An arginine on a helix of the target, a DUF4286 family protein from a Chloroflexota bacterium, stood out at this site: it met the starting nanobody's CDR3 loop with both hydrogen bonds and a salt bridge. All structures here were computed, and every outcome was a prediction drawn from a modelled interface, not a measurement.

Target sequence: MAKYVFVVLSNSVSDDVDDEFNEWYSGIHVPDFLQFDSVLSARRFTRAEHQFLPSDDALGRRYLAIYEVETDDPAALFEDVHAARVDGRIRPTETIQRDPPPITMLFELTEGPVS

Starting nanobody (VHH): EVQLVESGGGLVQAGGSLGLSCSASGLTFSRYIMGWYRQAPGKQREFVARISPYGTTTYADTVKGRFTISRDNAKNTVYLQMNSLKPEDTAVYYCSSFGLYDPDYWGQGTLVTVSS

Predicted starting complex, target first:
Amino acid sequence: MAKYVFVVLSNSVSDDVDDEFNEWYSGIHVPDFLQFDSVLSARRFTRAEHQFLPSDDALGRRYLAIYEVETDDPAALFEDVHAARVDGRIRPTETIQRDPPPITMLFELTEGPVS
Amino acid sequence: EVQLVESGGGLVQAGGSLGLSCSASGLTFSRYIMGWYRQAPGKQREFVARISPYGTTTYADTVKGRFTISRDNAKNTVYLQMNSLKPEDTAVYYCSSFGLYDPDYWGQGTLVTVSS
Repeated sequence: MAKYVFVVLSNSVSDDVDDEFNEWYSGIHVPDFLQFDSVLSARRFTRAEHQFLPSDDALGRRYLAIYEVETDDPAALFEDVHAARVDGRIRPTETIQRDPPPITMLFELTEGPVS
Repeated sequence: EVQLVESGGGLVQAGGSLGLSCSASGLTFSRYIMGWYRQAPGKQREFVARISPYGTTTYADTVKGRFTISRDNAKNTVYLQMNSLKPEDTAVYYCSSFGLYDPDYWGQGTLVTVSS
């Protein structure tokens, strides 16, 4: 099986709903996504105050989710994810910023841990 | 604001054909699963067809082989071609969208009447 990370960068629609957004993401969305056997783990991050370079906010997103994925067929996994969303097995939120939309990307592992 | 607007409904004879379309605005269309549902008077709304961002289609058993869903991402439009229509296909047809994160969105519906 090939190893990937699925990266999602997002915002809430406003500061007023940040708590609701984060509670949904951690308590509902992440567990829903972990239902897939190919999705092994998830971590969530908030954009840190101090960045490598001053004023570096090129992505314009405050929140990051990283899912570790192992699959022989990522296309089939994503079609199963889409079906699960329609079937109610992945639950949405009104608190996520749609414009601009979340940034999503699947990255394949090139090299294992380096220390 | 998300808006889904159906068109193409009308009266058609049994055995005939009709094409529906749904124009979407206020969303990045290519990111969404698009679907068609229908509701006959006195019945619950039922699934008809859906199409994923990559074009994978799923159909209700009652319409397989007769209906075809398609999408044109450049036009922000999803289509339902309905062939071999039956009186039982009479319903209000609703366009829907499903994003991984944001809520379901629904159109106002377009009436399809299939006469005997």

Numbering runs sequentially along each chain, not by an antibody scheme, and the arginine was target Arg85. Each step mutated the current lead, meaning the best binder so far.

## Step 1: T56K

T56K placed lysine in CDR2, where threonine had hydrogen-bonded to and packed against target Glu79. No appreciable effect on affinity was expected, and the starting design remained the current lead. Lys56 still touched Glu79, but the hydrogen bond disappeared, as did binder Arg50's contact with target Val86. Neighbouring opposite charges had not produced a salt bridge.

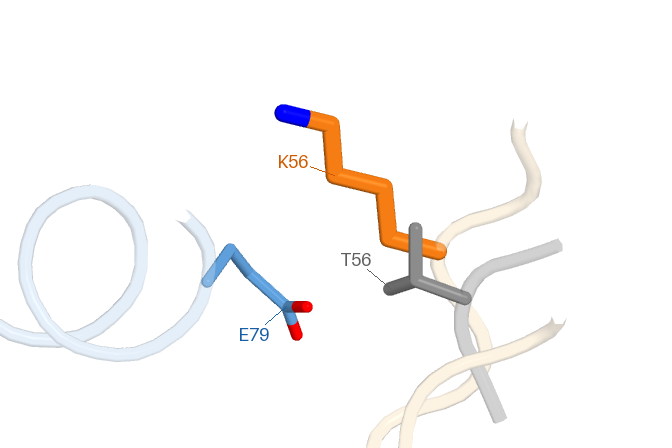
T56K beside target Glu79, with the old side chain gray, the new one orange and the target blue. Here and below, any dashes link polar atoms that lie close in one sampled model; a bond that most other predictions lack is treated as absent in the text.

## Step 2: Y32W, I33H, T56N, Y101Q

Before these mutations, binder Tyr32 grazed target Arg98, Ile33 rested on His82 and Val86, and Thr56 bonded to Glu79. Binder Tyr101 lay against target Val8, His29, Ile96 and Pro102. Prediction placed the combination far below the current lead. No reliable pose emerged, and no single mutation could be blamed.

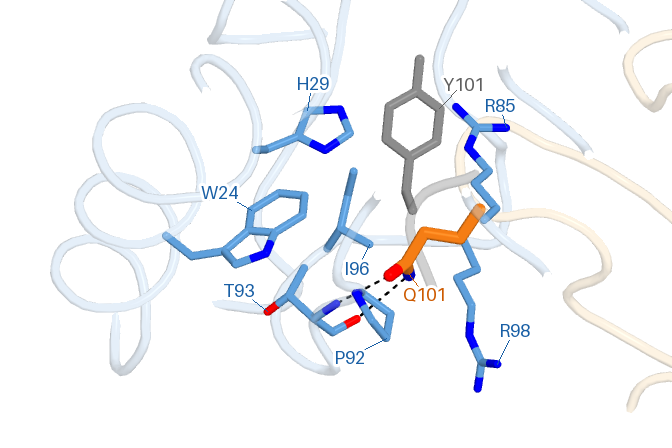
Y101Q near target Trp24, His29 and Ile96.

## Step 3: S52K

S52K replaced a small CDR2 serine that hydrogen-bonded to target Glu79. Predicted binding was severely impaired. The complex could not be modelled with confidence; lysine was perhaps too long for a space that suited a short hydrogen-bond donor.

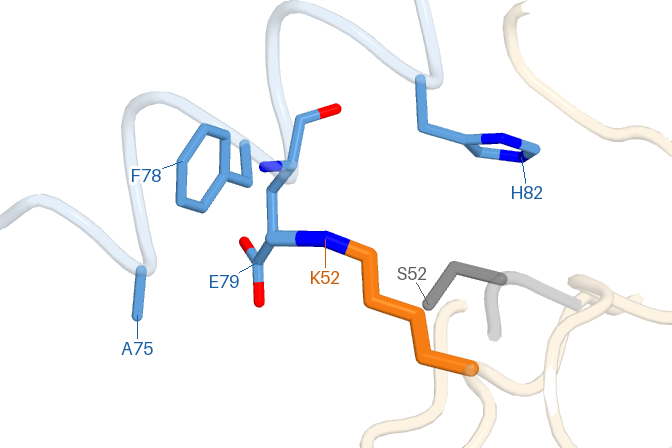
S52K near target Phe78, Glu79 and His82.

## Step 4: Y54L

Y54L exchanged a CDR2 tyrosine that only brushed target Glu79 for leucine. Introduced into the current lead, it produced a predicted gain in binding and was carried forward. Leu54 packed against target Ala75 and Glu79, suggesting that its compact, branched side chain settled onto the helix more readily than the ring had.

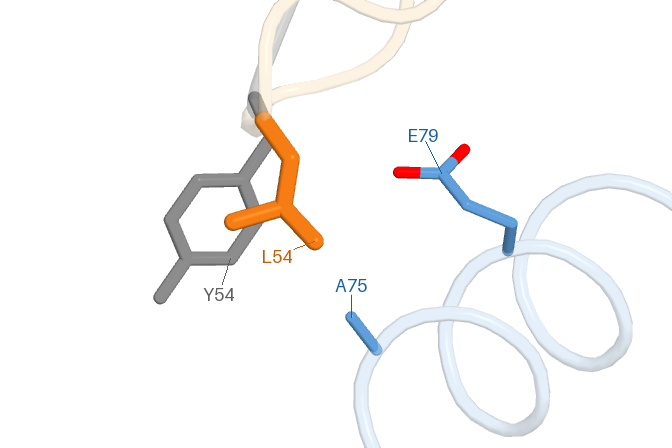
Y54L beside target Ala75 and Glu79.

## Step 5: L100K

L100K put a charge in CDR3, where leucine had nestled against target Phe33 and Ile90. The mutation greatly weakened the binder's computed affinity. No dependable pose was found, plausibly because these nonpolar neighbours could not repay the cost of stripping water from lysine.

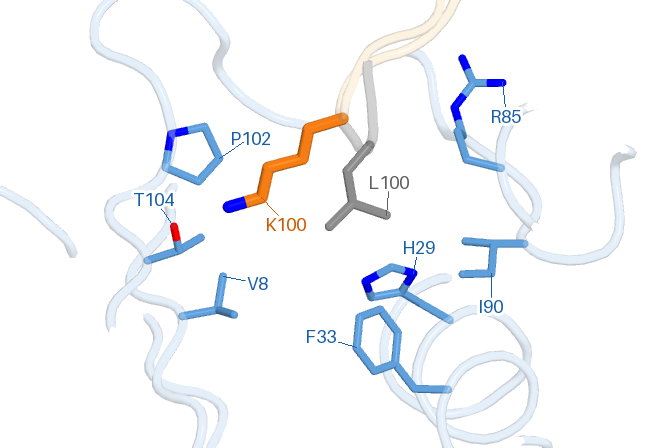
L100K overlaid on the earlier pose, near target Phe33 and Ile90.

## Step 6: Y101Q

Y101Q now came alone. In the current lead, this CDR3 tyrosine touched target Val8, Trp24, His29, Ile96 and Pro102, and hydrogen-bonded to His29. Against that reference, the prediction was far worse. The variant's placement was uncertain. Glutamine can form hydrogen bonds, but probably could not replace the ring's broad packing surface.

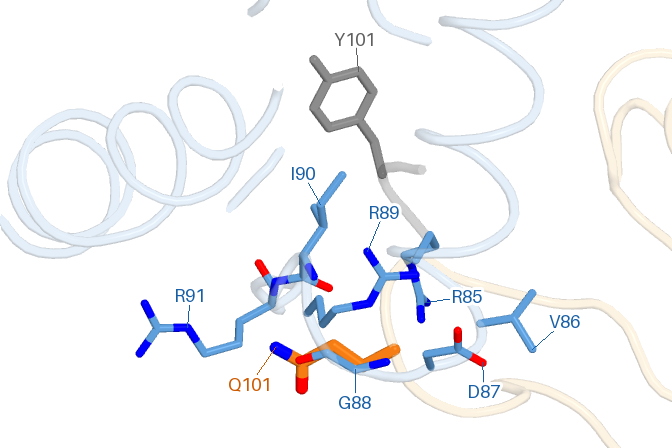
Y101Q overlaid on the earlier pose, near target Arg85, Val86 and Ile90.

## Step 7: G26E, P53D, L54R, D102G

Among the binder residues mutated here, Gly26 had no stable partner, Pro53 leaned on target His82, and Leu54 on Ala75 and Glu79. Binder Asp102 formed a salt bridge with target Arg98 and a backbone hydrogen bond with Arg85. The expected effect on affinity was strongly detrimental.

The nanobody adopted a different pose. Its Asp53 lay near the like charge of target Glu94, its Glu26 and Arg54 made no lasting contact, and its Gly102 merely skimmed target Arg98 and Pro101. Repulsion and the lost salt bridge may both have contributed.

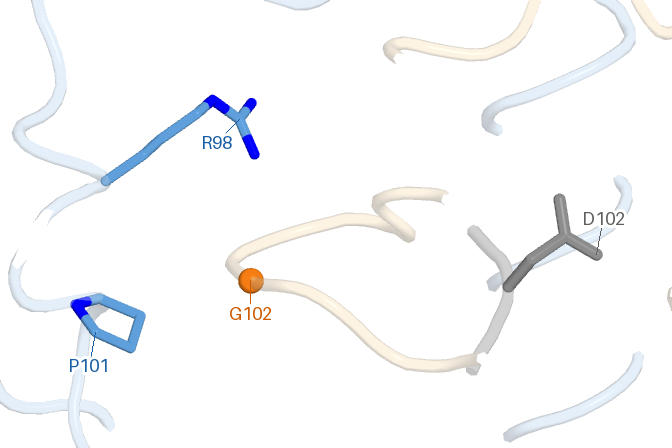
D102G near target Arg98 and Pro101, with the old binder overlaid on the new pose.

## Step 8: G26L, Y101Q, D102F, Y105F

These mutations removed binder Tyr101, beside target His29, and Asp102, paired with target Arg98. Binder Gly26 and Tyr105 had no consistent contacts in the current lead. Modelling ranked the variant far below it, without a trustworthy pose. Y101Q had been damaging enough alone to account for this, so little could be learned about its companions.

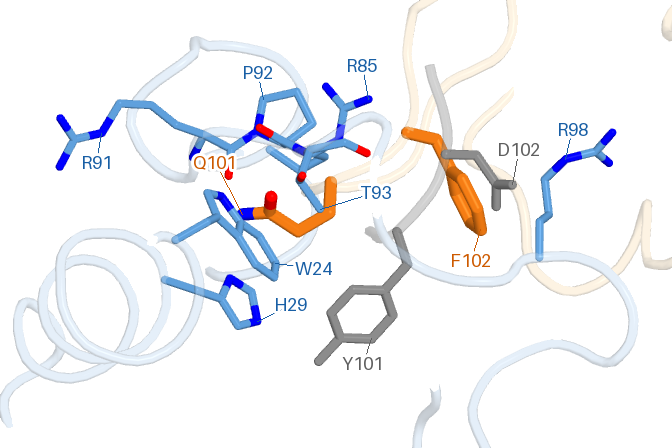
Y101Q and D102F overlaid on the earlier pose, near target His29, Arg85 and Arg98.

## Step 9: F98K

F98K replaced the CDR3 phenylalanine that rested on target Val86. Modelled binding was sharply impaired. Lys98 still reached Val86, so the contacts alone did not explain the loss. A flexible, charged chain may have covered valine less well than a rigid, nonpolar ring.

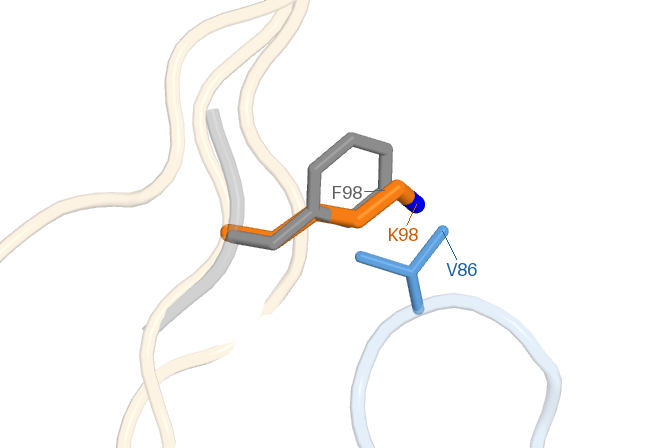
F98K beside target Val86.

## Step 10: I33Y

I33Y enlarged a CDR1 residue seated against target His82 and Val86. In the current lead, it produced a large predicted loss in binding.

Tyr33 kept His82 but lost Val86. In CDR2, Ser52 and Leu54 lost their hold on target Glu79, and Pro53 left His82. Binder Arg50 gained a salt bridge to Glu79 and Leu100 reached target Val81, apparently without compensating. The bulky ring probably pushed CDR2 out of place.

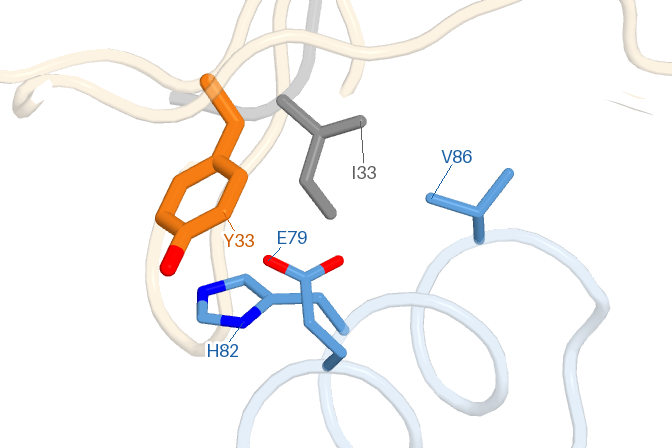
I33Y near target Glu79, His82 and Val86.

## Step 11: G99A

G99A added a methyl group to a CDR3 glycine whose backbone hydrogen-bonded to target Arg85. The mutation left predicted binding about as it was and was not kept. Ala99 retained the bond, suggesting that the loop had room for a small side chain.

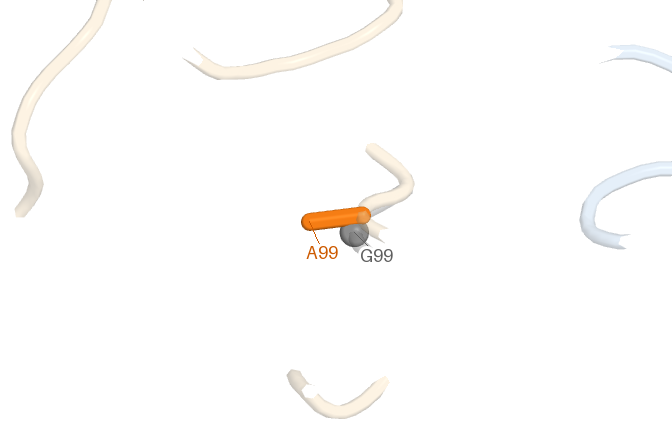
G99A, with no target residue close enough to be drawn.

## Step 12: R31Y, T56N, F98D, G99S

Binder Arg31 had packed against target Pro101 and hydrogen-bonded to the backbone of Pro102. The other mutated residues, Thr56, Phe98 and Gly99, had met target Glu79, Val86 and Arg85, respectively. Relative to the current lead, the computed result was much worse. No convincing complex emerged. Aspartate beside nonpolar Val86 was a plausible cause, though it was not tested alone.

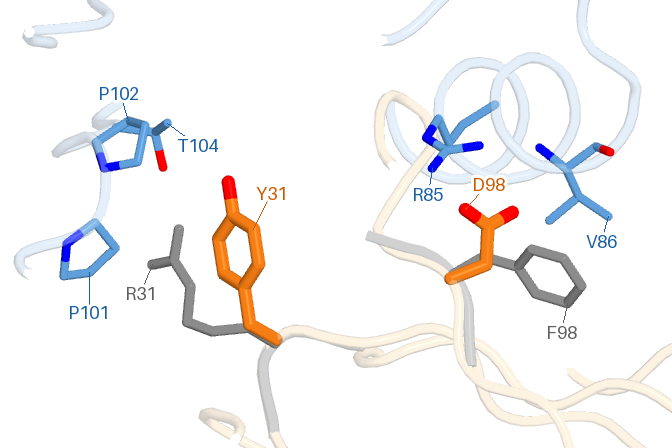
R31Y and F98D overlaid on the earlier pose, near target Val86, Pro101 and Pro102.

## Step 13: Y101F

Y101F removed only the hydroxyl from the binder tyrosine that hydrogen-bonded to target His29. The predicted effect on affinity was highly detrimental. Even with the ring retained, no reliable pose was found. This implied that the hydroxyl mattered, perhaps by fixing the ring in place through His29.

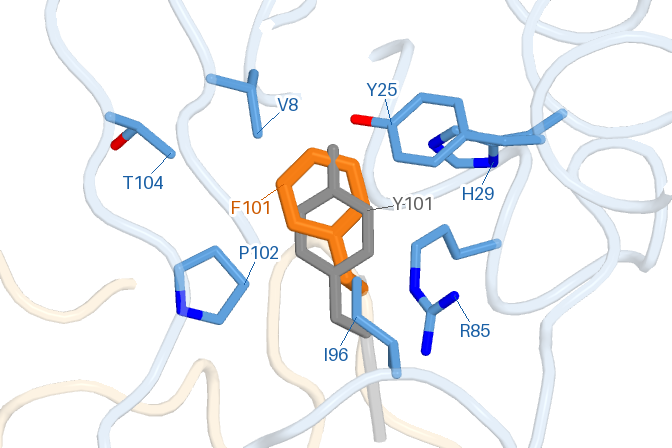
Y101F among target Val8, His29, Ile96 and Pro102.

## Step 14: F98L

F98L swapped the binder's ring on target Val86 for a smaller nonpolar side chain. Prediction put it far below the current lead. Leu98 scarcely reached target Arg85 and Val86, while binder Thr56 and Asp102 lost their packing against Glu79 and Arg98, respectively. Together with F98K, this suggested that the position needed phenylalanine's size and shape.

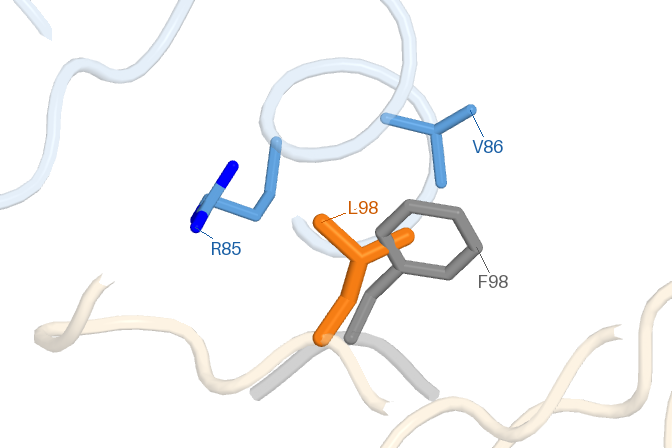
F98L beside target Arg85 and Val86.

## Step 15: R50W, P53N, L100Q, P103N

Before these mutations, binder Arg50 touched target Val86, Pro53 touched His82, Leu100 lay against Phe33 and Ile90, and Pro103 grazed Arg85. Binding was expected to be heavily impaired. The pose was unresolved. A polar residue at position 100 or the loss of loop-stiffening prolines could have contributed, but the effects were inseparable.

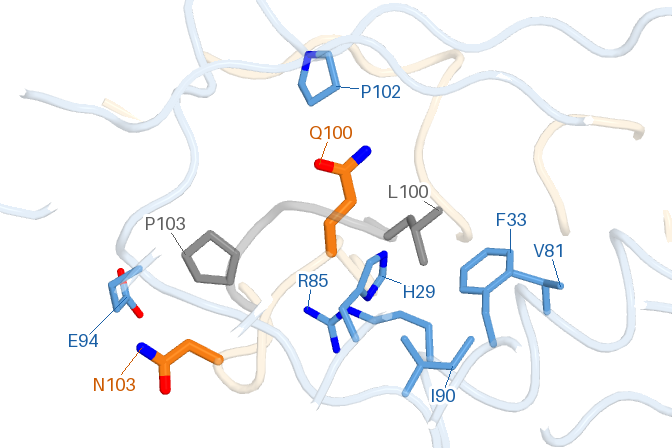
L100Q and P103N overlaid on the earlier pose, near target Phe33, Arg85 and Ile90.

## Step 16: G99F

G99F installed a large ring where the binder's glycine backbone bonded to target Arg85. Added to the current lead, it brought a steep loss in modelled binding. Phe99 kept that bond, so the contacts offered no explanation. Since alanine had been tolerated, the extra bulk may have strained CDR3 itself.

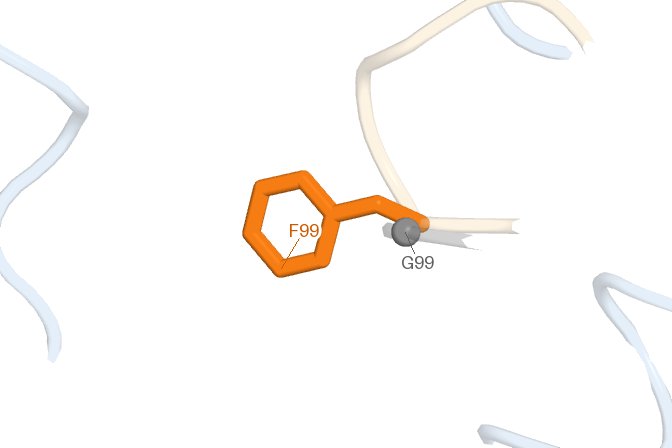
G99F, with no target residue within drawing range.

## Step 17: G99W, L100Q, Y101W, Y105E

These mutations rewrote much of CDR3: Gly99 beside target Arg85, Leu100 against Phe33 and Ile90, Tyr101 at His29, and the unengaged Tyr105. Together they greatly weakened predicted binding. The binder could not be placed confidently. Crowding by the tryptophans and lost nonpolar packing would both have fitted the earlier single mutations.

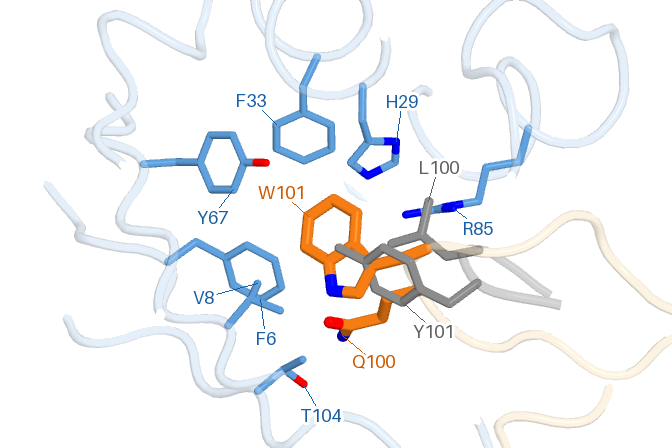
Y101W and L100Q near target Val8, His29 and Phe33.

## Step 18: I33V, L54H, T56Y, P103Q

Binder Ile33 had rested on target His82 and Val86, Leu54 on Ala75 and Glu79, and Thr56 on Glu79, while Pro103 had brushed Arg85. Compared with the current lead, the combination was predicted to bind better, and all four mutations were carried forward.

Val33 kept isoleucine's partners, Tyr56 packed against Glu79, and His54 only grazed it. Gln103 lightly touched target Arg85 and Glu94, and binder Leu100 gained target Val81. A slightly closer fit along the helix may have outweighed the lost Leu54 packing, but no mutation could be credited individually.

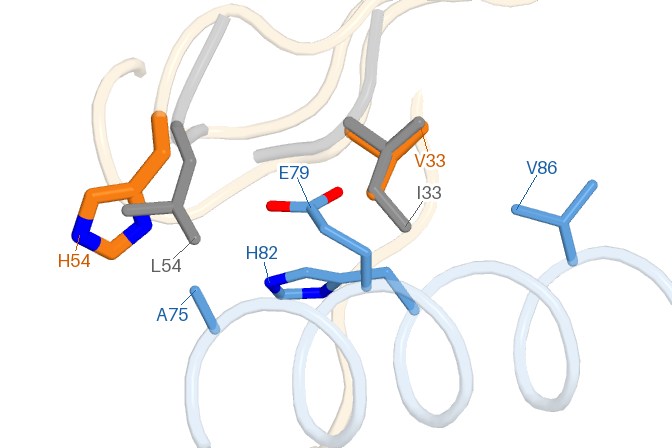
I33V and L54H near target Ala75, Glu79, His82 and Val86.

## Step 19: Y101K

Y101K replaced the binder tyrosine that still lay among target Val8, His29, Ile96 and Pro102 and hydrogen-bonded to His29. The computed effect on affinity was severely detrimental. No credible pose resulted; lysine presumably reproduced neither the flat ring nor the placement of its hydroxyl.

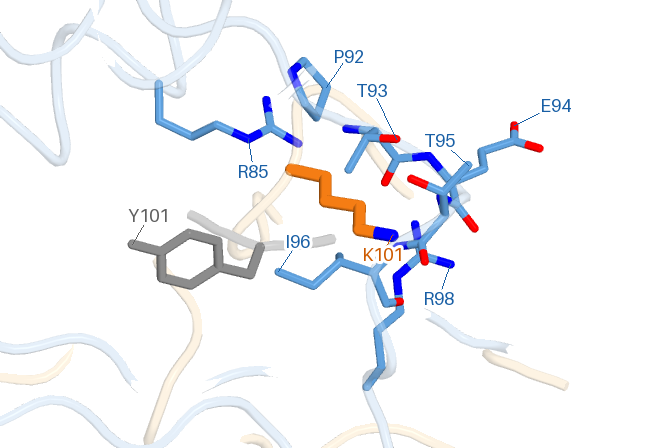
Y101K overlaid on the earlier pose, near target Thr93, Glu94 and Ile96.

## What the predictions favored

The best design came from step 18 and was predicted to bind far better than the start, from which it differed by I33V, Y54H, T56Y and P103Q.

Final sequence: EVQLVESGGGLVQAGGSLGLSCSASGLTFSRYVMGWYRQAPGKQREFVARISPHGYTTYADTVKGRFTISRDNAKNTVYLQMNSLKPEDTAVYYCSSFGLYDQDYWGQGTLVTVSS

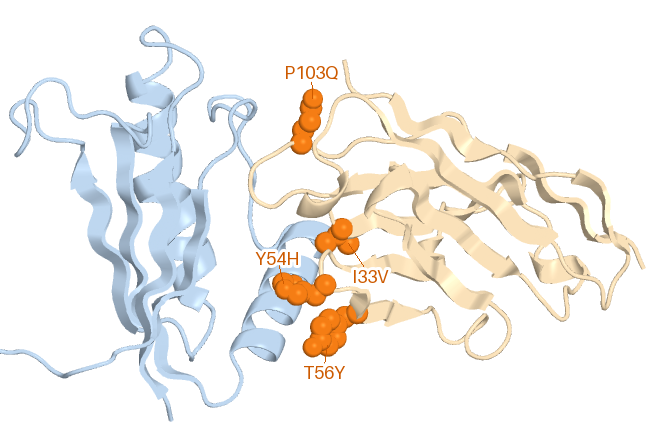
The final complex, with the target pale blue, the binder pale orange and side chains that differ from the start as orange spheres.

The predictions favored an intact CDR3 core. Binder position 101 needed tyrosine, with its ring among target Val8, Ile96 and Pro102 and its hydrogen bond to His29. Position 100 suited nonpolar leucine against target Phe33, Val81 and Ile90, and position 98 suited phenylalanine over Val86. Position 99 accepted glycine or alanine. Binder Asp102 and Asp104 formed salt bridges with target Arg98 and Arg85, respectively, and binder Arg31 held Pro101 and Pro102, though none of these was mutated alone.

Along the target helix bearing Glu79, His82 and Val86, the models favored a compact aliphatic residue at binder position 33 and serine at 52, with Pro53 retained. Positions 54 and 56 allowed the most variety. The predictions argued against bulky rings at 33 or 99, lysine at 52, 98, 100 or 101, and even the seemingly conservative F98L and Y101F.